User: The target is a bacterial phage integrase.

Target sequence: MTPLRQRMLEDMGIRNFAENTQLSYVQQVSAFARYFDRSPEELGPEQVRVYQSHLVQTKKLAPSSVGTATAALRFLYRVTLKRDWR

Starting nanobody, numbered sequentially along its chain: DVQLVESGGGLVQPGGSLRLSCVASGFTVSDYTIGWVRQAPGKGLEWVSEIDAFDGTYYADSVKGRFAISRDNAKNTLYLQMNRLKPEDTAVYYCARGEIDRLRIKYAGQGTQVTVSS

A model of the two together, with the target as the first chain:
């Protein structure tokens, strides 16, 4: 397990996230990392914006699914990586 | 220079197991999506499995539940544990980096032969 994935799981566990929510969040971050073929540590707000556009315009996911992906990425960057971004 | 060196192939009976290894150099395996493709005799390439830079794992339907991909970041090495092997798993297995699931491979090793025969 990568250190980043482990830290994210620990951060969610401390906040008493449901197990299904934790699994969903790490799966969303994995899909993001796979899309850019890079560690999320090397990605930032512009890549998140591009990815969100891809989910809406190319994959045509429902708003709730896009929202889950957005929430997972926001948690990773704000809570786990402690980056100040919108 | 990017290099991928596969090993661990061999002859095994149906129902048997093998563990393939792929030692990488020139890049850190945890930074990229890396995985396995295979080529059966007289056939084209087939995507088998990959692991992404956040430890997400993915498998072709034909191998789900039988194969397990993993990596050791300290050794910069990718593994494929193959269980309950079938004759149709006979192929040359390649460790690969790139858009592997779309068979748009940027880097691959020399391959390792896996033969499943009674």
């Amino acid at each position: 397990m990568t250190p980043l994935r482990q830290r994210m799981l620990e951060d969610m566990g401390i906040r008493n996230f449901a197990e299904n929510t934790q699994l969903s969040y790490v799966q969303q971050v994995s899909a993001f990392a796979r899309y850019f073929d890079r560690s999320p540590e090397e990605l930032g707000p512009e890549q998140v914006r591009v990815y969100q556009s891809h989910l809406v315009q190319t994959k045509k996911l429902a708003p709730s699914s896009v929202g889950t992906a957005t929430a997972a990425l926001r948690f990773l960057y704000r809570v786990t990586l402690k980056r100040d971004w919108r | 220079d990017v290099q991928l060196v596969e090993s661990g192939g061999g002859l095994v009976q149906p129902g048997g197991s093998l563990r393939l290894s792929c030692v990488a150099s020139g890049f850190t395996v945890s930074d990229y999506t890396i995985g396995w493709v295979r080529q059966a005799p007289g056939k084209g390439l087939e995507w088998v499995s990959e692991i992404d830079a956040f430890d997400g794992t993915y498998y072709a339907d034909s191998v789900k539940g039988r194969f397990a991909i993993s990596r050791d970041n300290a050794k910069n090495t990718l593994y494929l544990q193959m269980n309950r092997l079938k004759p149709e798993d006979t192929a040359v297995y390649y460790c690969a980096r790139g858009e592997i699931d779309r068979l748009r491979i940027k880097y691959a090793g020399q391959g390792t032969q896996v033969t499943v025969s009674s």

Reply: All structures and binding effects described here are computed predictions, not laboratory measurements.

User: What does the nanobody swap Glu50Ile do in the first trial?

Reply: Glu50 forms a salt bridge with target Arg34. The swap scores below the starting design, which remains the reference, the best design so far. Isoleucine only grazes that arginine, and losing the charge pairing probably explains the drop.

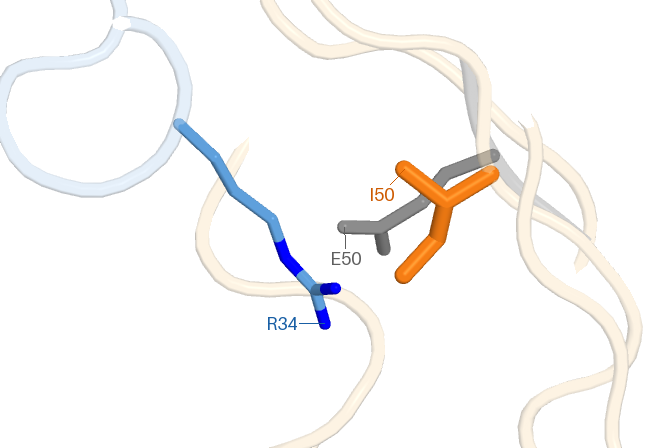
Glu50Ile beside target Arg34, with the old side chain gray, the new one orange and the target residue blue. The close-ups each come from a single predicted structure, whose polar contacts are dashed; the text goes by what most predictions agree on, which may be fewer bonds.

User: What about Phe54Trp?

Reply: Phe54 nestles among target Leu4, Arg5, Met8, Val26, Val29, Ser30 and Pro40. Predicted binding is weaker with tryptophan. It keeps those contacts and reaches target Leu76, but binder Ala53 and Asp55 lose contacts, suggesting that the larger ring displaces its neighbours.

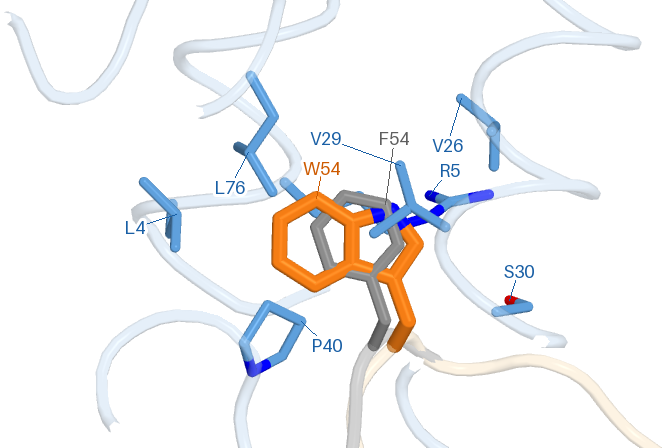
Phe54Trp among target Leu4, Val26, Val29, Pro40 and Leu76.

User: And Phe54Tyr with Asp101Asn?

Reply: Phe54 fills that largely hydrophobic pocket, while Asp101 makes a salt bridge with target Arg34. The pair is expected to reduce affinity. Tyrosine loses target Met8, and asparagine gives up the bridge. Either burying a hydroxyl or removing the charge could be responsible.

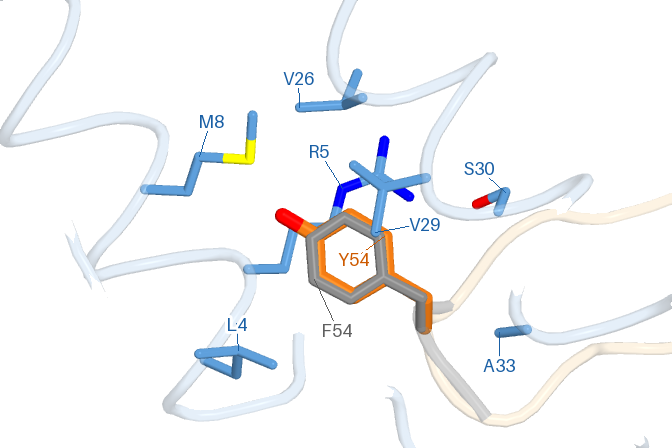
Phe54Tyr among target Leu4, Met8, Val26 and Val29.

User: How do Asp31Gln and Tyr58Arg fare together?

Reply: Asp31 sits near the similarly charged target Glu42, and Tyr58 rests against target Arg34. This trial scores above the reference and replaces it. Gln31 hydrogen bonds to the glutamate, plausibly relieving repulsion. Arg58 lies against target Arg34 despite their shared charge, and that target residue trades its salt bridges with binder Glu50 and Asp101 for one with binder Asp52. Neither swap can take sole credit.

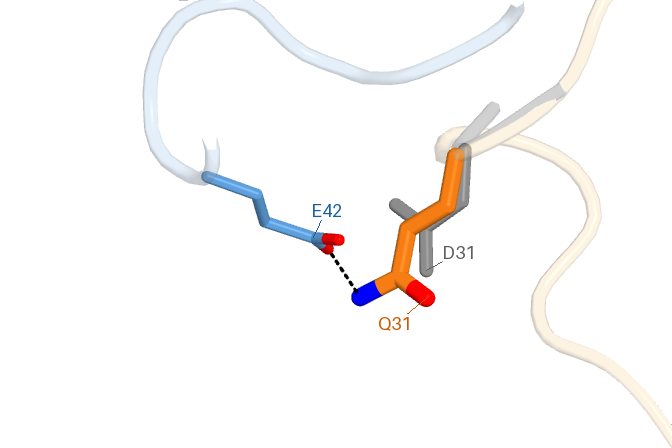
Asp31Gln beside target Glu42.

User: What happens with Asp52Ser?

Reply: Besides bridging to target Arg34, Asp52 hydrogen bonds to target Ser30 and sits snugly against both. Predicted binding becomes far weaker. Serine keeps only the hydrogen bond. Although binder Glu50 regains its bridge, an acid at position 52 appears to serve this design better.

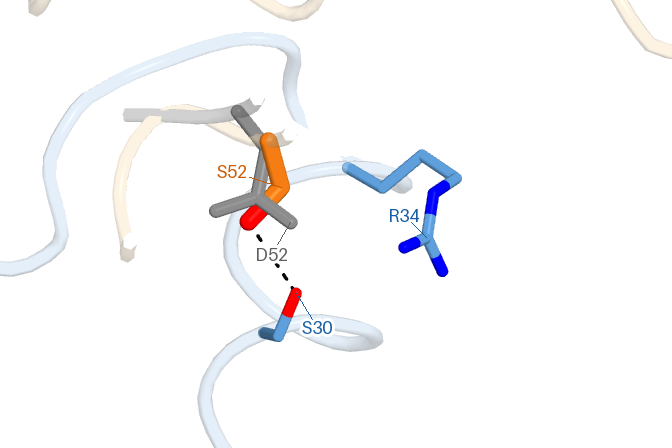
Asp52Ser with target Ser30 and Arg34.

User: And Arg58Phe?

Reply: Arg58 lies alongside target Arg34. Phenylalanine scores far below the reference. It still touches that arginine, whose salt bridges revert from binder Asp52 to Glu50 and Asp101. Binder Arg58 may therefore matter by favoring the Asp52 pairing.

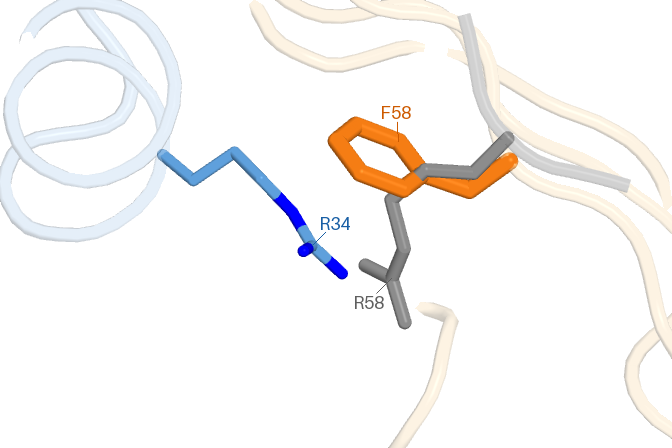
Arg58Phe beside target Arg34.

User: What do Asp55Ala and Gly56Val do?

Reply: In the reference, Asp55 leans on target Arg5, while Gly56 skims target Arg5 and Ser30. Together the swaps are expected to reduce affinity. Ala55 touches target Thr2 and makes a backbone hydrogen bond with target Arg5. Val56 meets target Ser30, but binder Arg58 loses its packing against target Arg34, perhaps because the loop shifts.

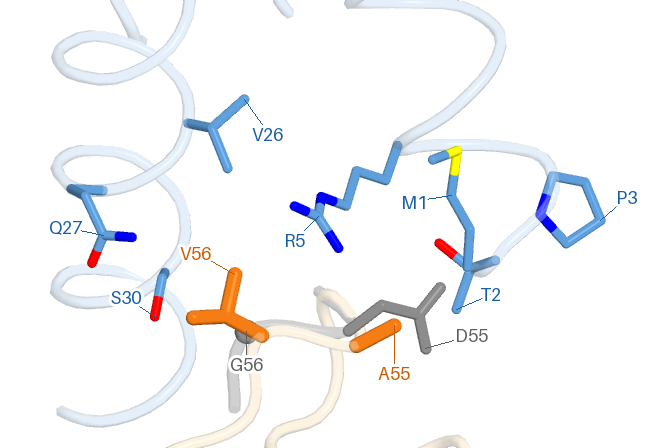
Asp55Ala and Gly56Val near target Thr2, Arg5 and Ser30.

User: How about Ala53Ser with Arg58Asn?

Reply: Ala53 fits against target Arg38 and Ser39, and Arg58 against target Arg34. The combination scores below the reference. Ser53 hydrogen bonds to the backbone of target Arg38, while Asn58 hardly reaches target Arg34. That lost contact may outweigh the new bond, though this trial cannot separate them.

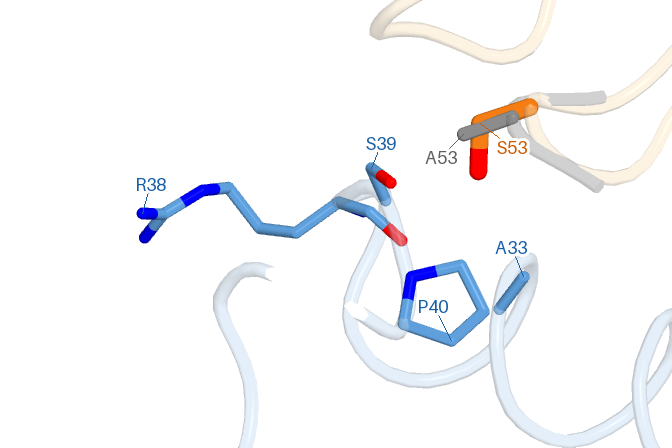
Ala53Ser with target Ala33, Arg38, Ser39 and Pro40.

User: What does Gln31Tyr do?

Reply: Gln31 hydrogen bonds to target Glu42. Predicted binding is about the same, so the reference stays. Tyrosine loses the bond and only brushes target Asp37, Arg38 and Ser39, suggesting that the bond contributes little.

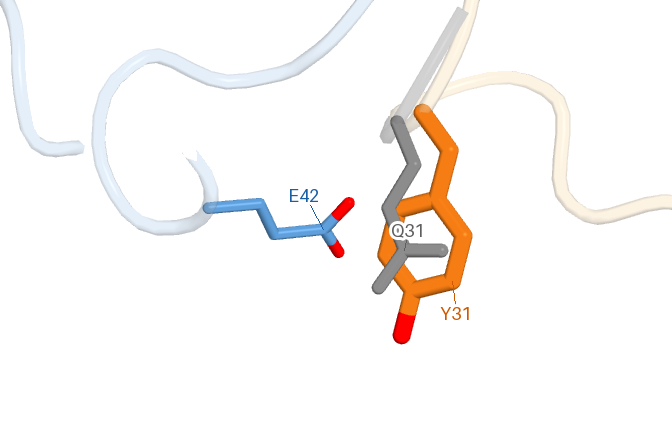
Gln31Tyr beside target Glu42.

User: And Ala53Arg?

Reply: Ala53 tucks against target Arg38 and Ser39. This swap is expected to reduce affinity sharply. No reliable arrangement emerges for the arginine, so its contacts are unknown. A long, positive side chain may simply not fit there.

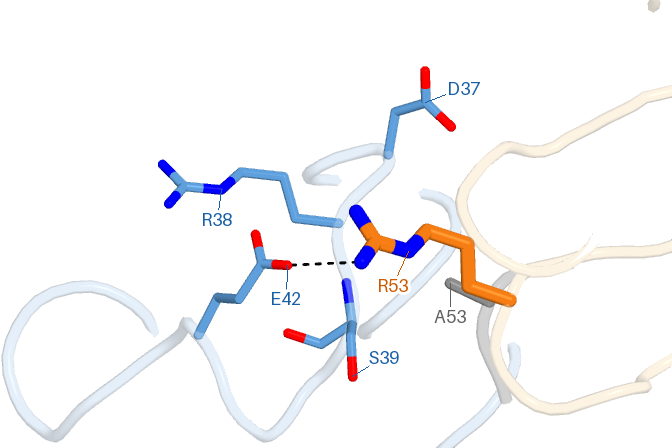
Ala53Arg near target Asp37, Arg38, Ser39 and Glu42.

User: What about Gln31Gly?

Reply: Gln31 still holds its hydrogen bond to target Glu42. With glycine, predicted binding is stronger, and this becomes the reference. Gly31 scarcely meets target Asp37, Arg38 and Ser39, so contacts do not explain the gain. Backbone freedom might help the loop settle.

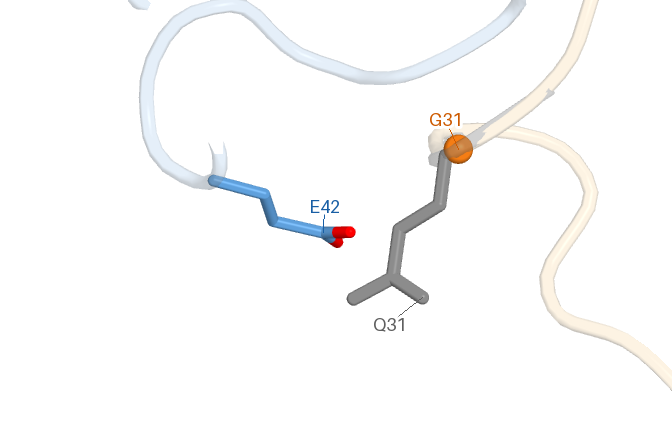
Gln31Gly beside target Glu42.

User: How does Tyr32Arg fare?

Reply: Tyr32 currently rests on target Asp37. The swap is expected to enhance affinity and is carried forward. Arg32 contacts both target Asp37 and Arg38. Broader packing and attraction to the aspartate may outweigh the nearby positive charge, although no salt bridge is predicted.

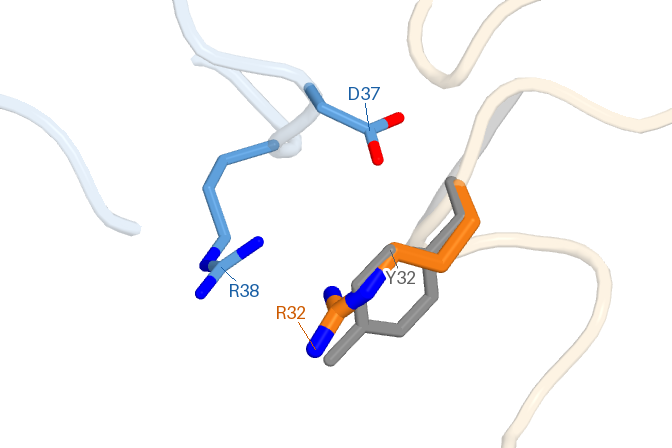
Tyr32Arg with target Asp37 and Arg38.

User: And Ala53Gly?

Reply: Ala53 contacts target Arg38 and Ser39. Glycine scores about level with the reference, so alanine stays. That packing fades, but binder Gly31 gains backbone hydrogen bonds to both residues, and binder Phe54 reaches target Leu76. The gains and losses seem to cancel.

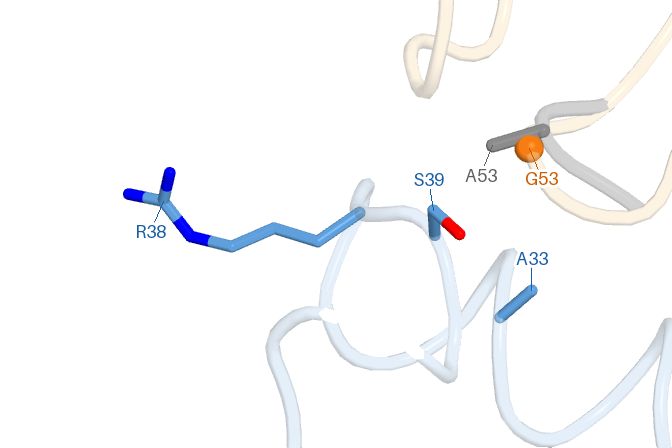
Ala53Gly with target Ala33, Arg38 and Ser39.

User: What happens with Gly56Glu?

Reply: Gly56 makes only glancing contact with target Arg5 and Ser30. Predicted binding is much weaker. Glutamate forms a salt bridge with that arginine and presses on the serine, which loses its hydrogen bond to binder Asp52. Crowding probably costs more than the bridge returns.

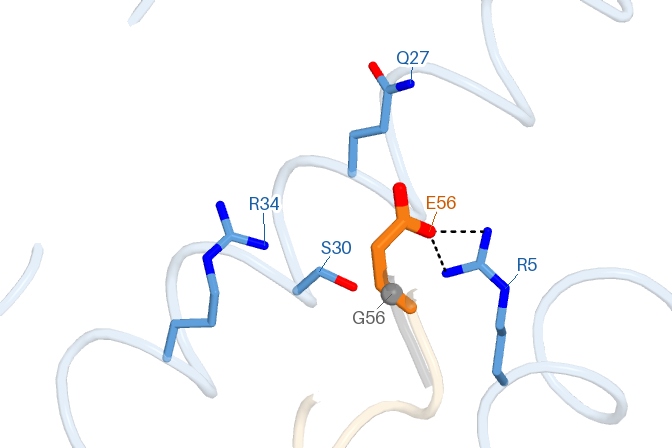
Gly56Glu near target Arg5, Gln27, Ser30 and Arg34.

User: What about Gly31Asn with Thr33His?

Reply: Gly31 lightly brushes target Asp37 through Ser39, and Thr33 makes a backbone hydrogen bond with target Asp37. The pair scores far below the reference. Asn31 makes little contact, while His33 keeps the bond and adds packing against target Arg34. These contacts leave the drop unexplained, and either swap could cause it.

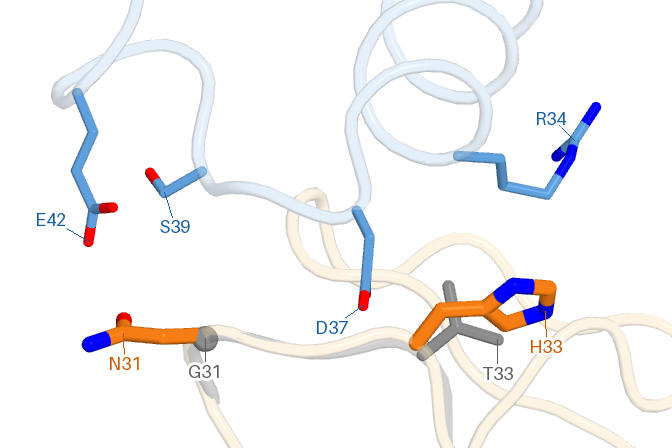
Gly31Asn and Thr33His near target Arg34, Asp37, Ser39 and Glu42.

User: And Gly56Leu with Arg58Trp?

Reply: Gly56 skims target Arg5 and Ser30, and Arg58 flanks target Arg34. These swaps are expected to reduce affinity greatly. Neither new residue can be placed reliably, so excess bulk is only a possible explanation.

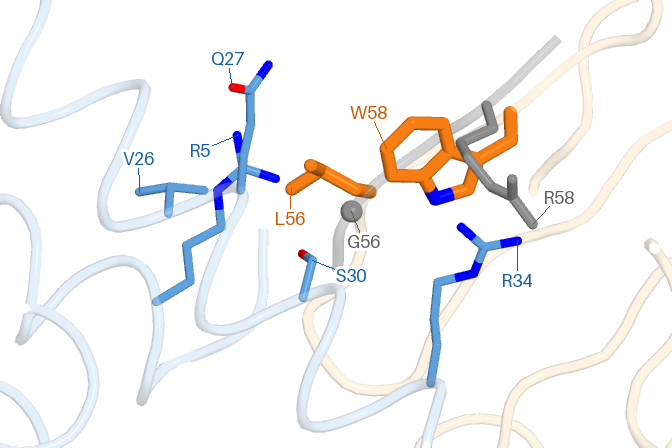
Gly56Leu and Arg58Trp near target Arg5, Ser30 and Arg34.

User: What does Gly56Leu do alone?

Reply: Gly56 again sits just within reach of target Arg5 and Ser30. Leucine alone scores far below the reference. It rests on that serine, while binder Asp52 loses its own packing there. As with glutamate, a side chain here seems to intrude on Asp52.

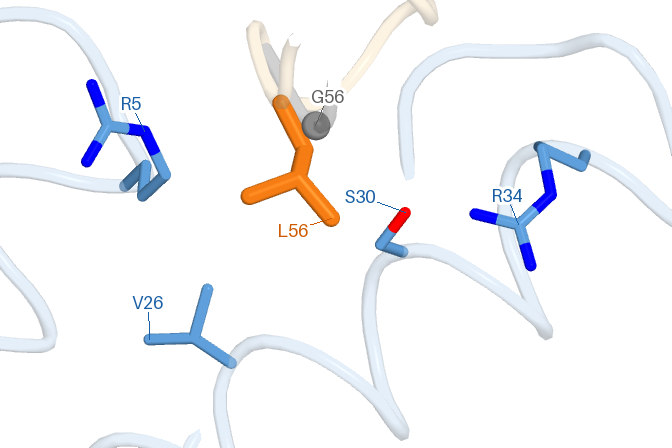
Gly56Leu near target Arg5, Val26, Ser30 and Arg34.

User: Which design is best overall?

Reply: The one carrying Asp31Gly, Tyr32Arg and Tyr58Arg. Its predicted binding is far stronger than the starting design's, and its interface is modelled with confidence.

Final sequence: DVQLVESGGGLVQPGGSLRLSCVASGFTVSGRTIGWVRQAPGKGLEWVSEIDAFDGTRYADSVKGRFAISRDNAKNTLYLQMNRLKPEDTAVYYCARGEIDRLRIKYAGQGTQVTVSS

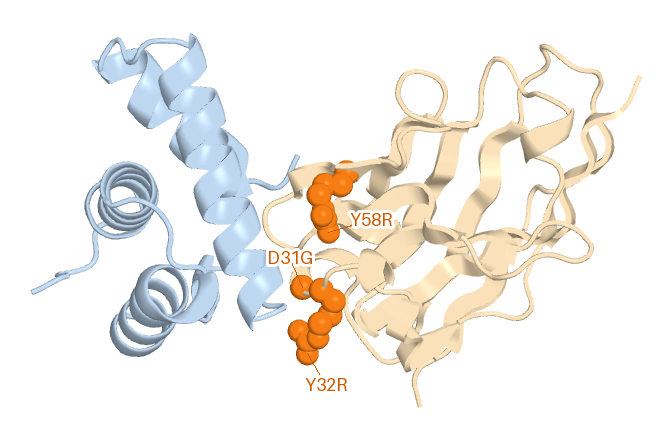
The final complex, with the target pale blue, the binder pale orange and side chains that differ from the start as orange spheres.

User: What does this target want from a binder?

Reply: The predictions favor phenylalanine at binder position 54, filling the hydrophobic pocket around target Leu4, Met8, Val26 and Val29. They favor an acid at 52 to engage target Ser30 and Arg34, with arginine at 58 alongside. At the target's Asp37 to Ser39 loop, they favor binder Arg32, a very small residue at 53 and glycine at 31, while binder Thr33 supplies a backbone hydrogen bond.

They disfavor a larger ring at binder position 54, bulk at 53, every tested replacement for Gly56, and giving up Asp52 or Arg58. An added salt bridge is not expected to help if it disturbs these contacts, and nearby like charges need not be removed where the residues pack well.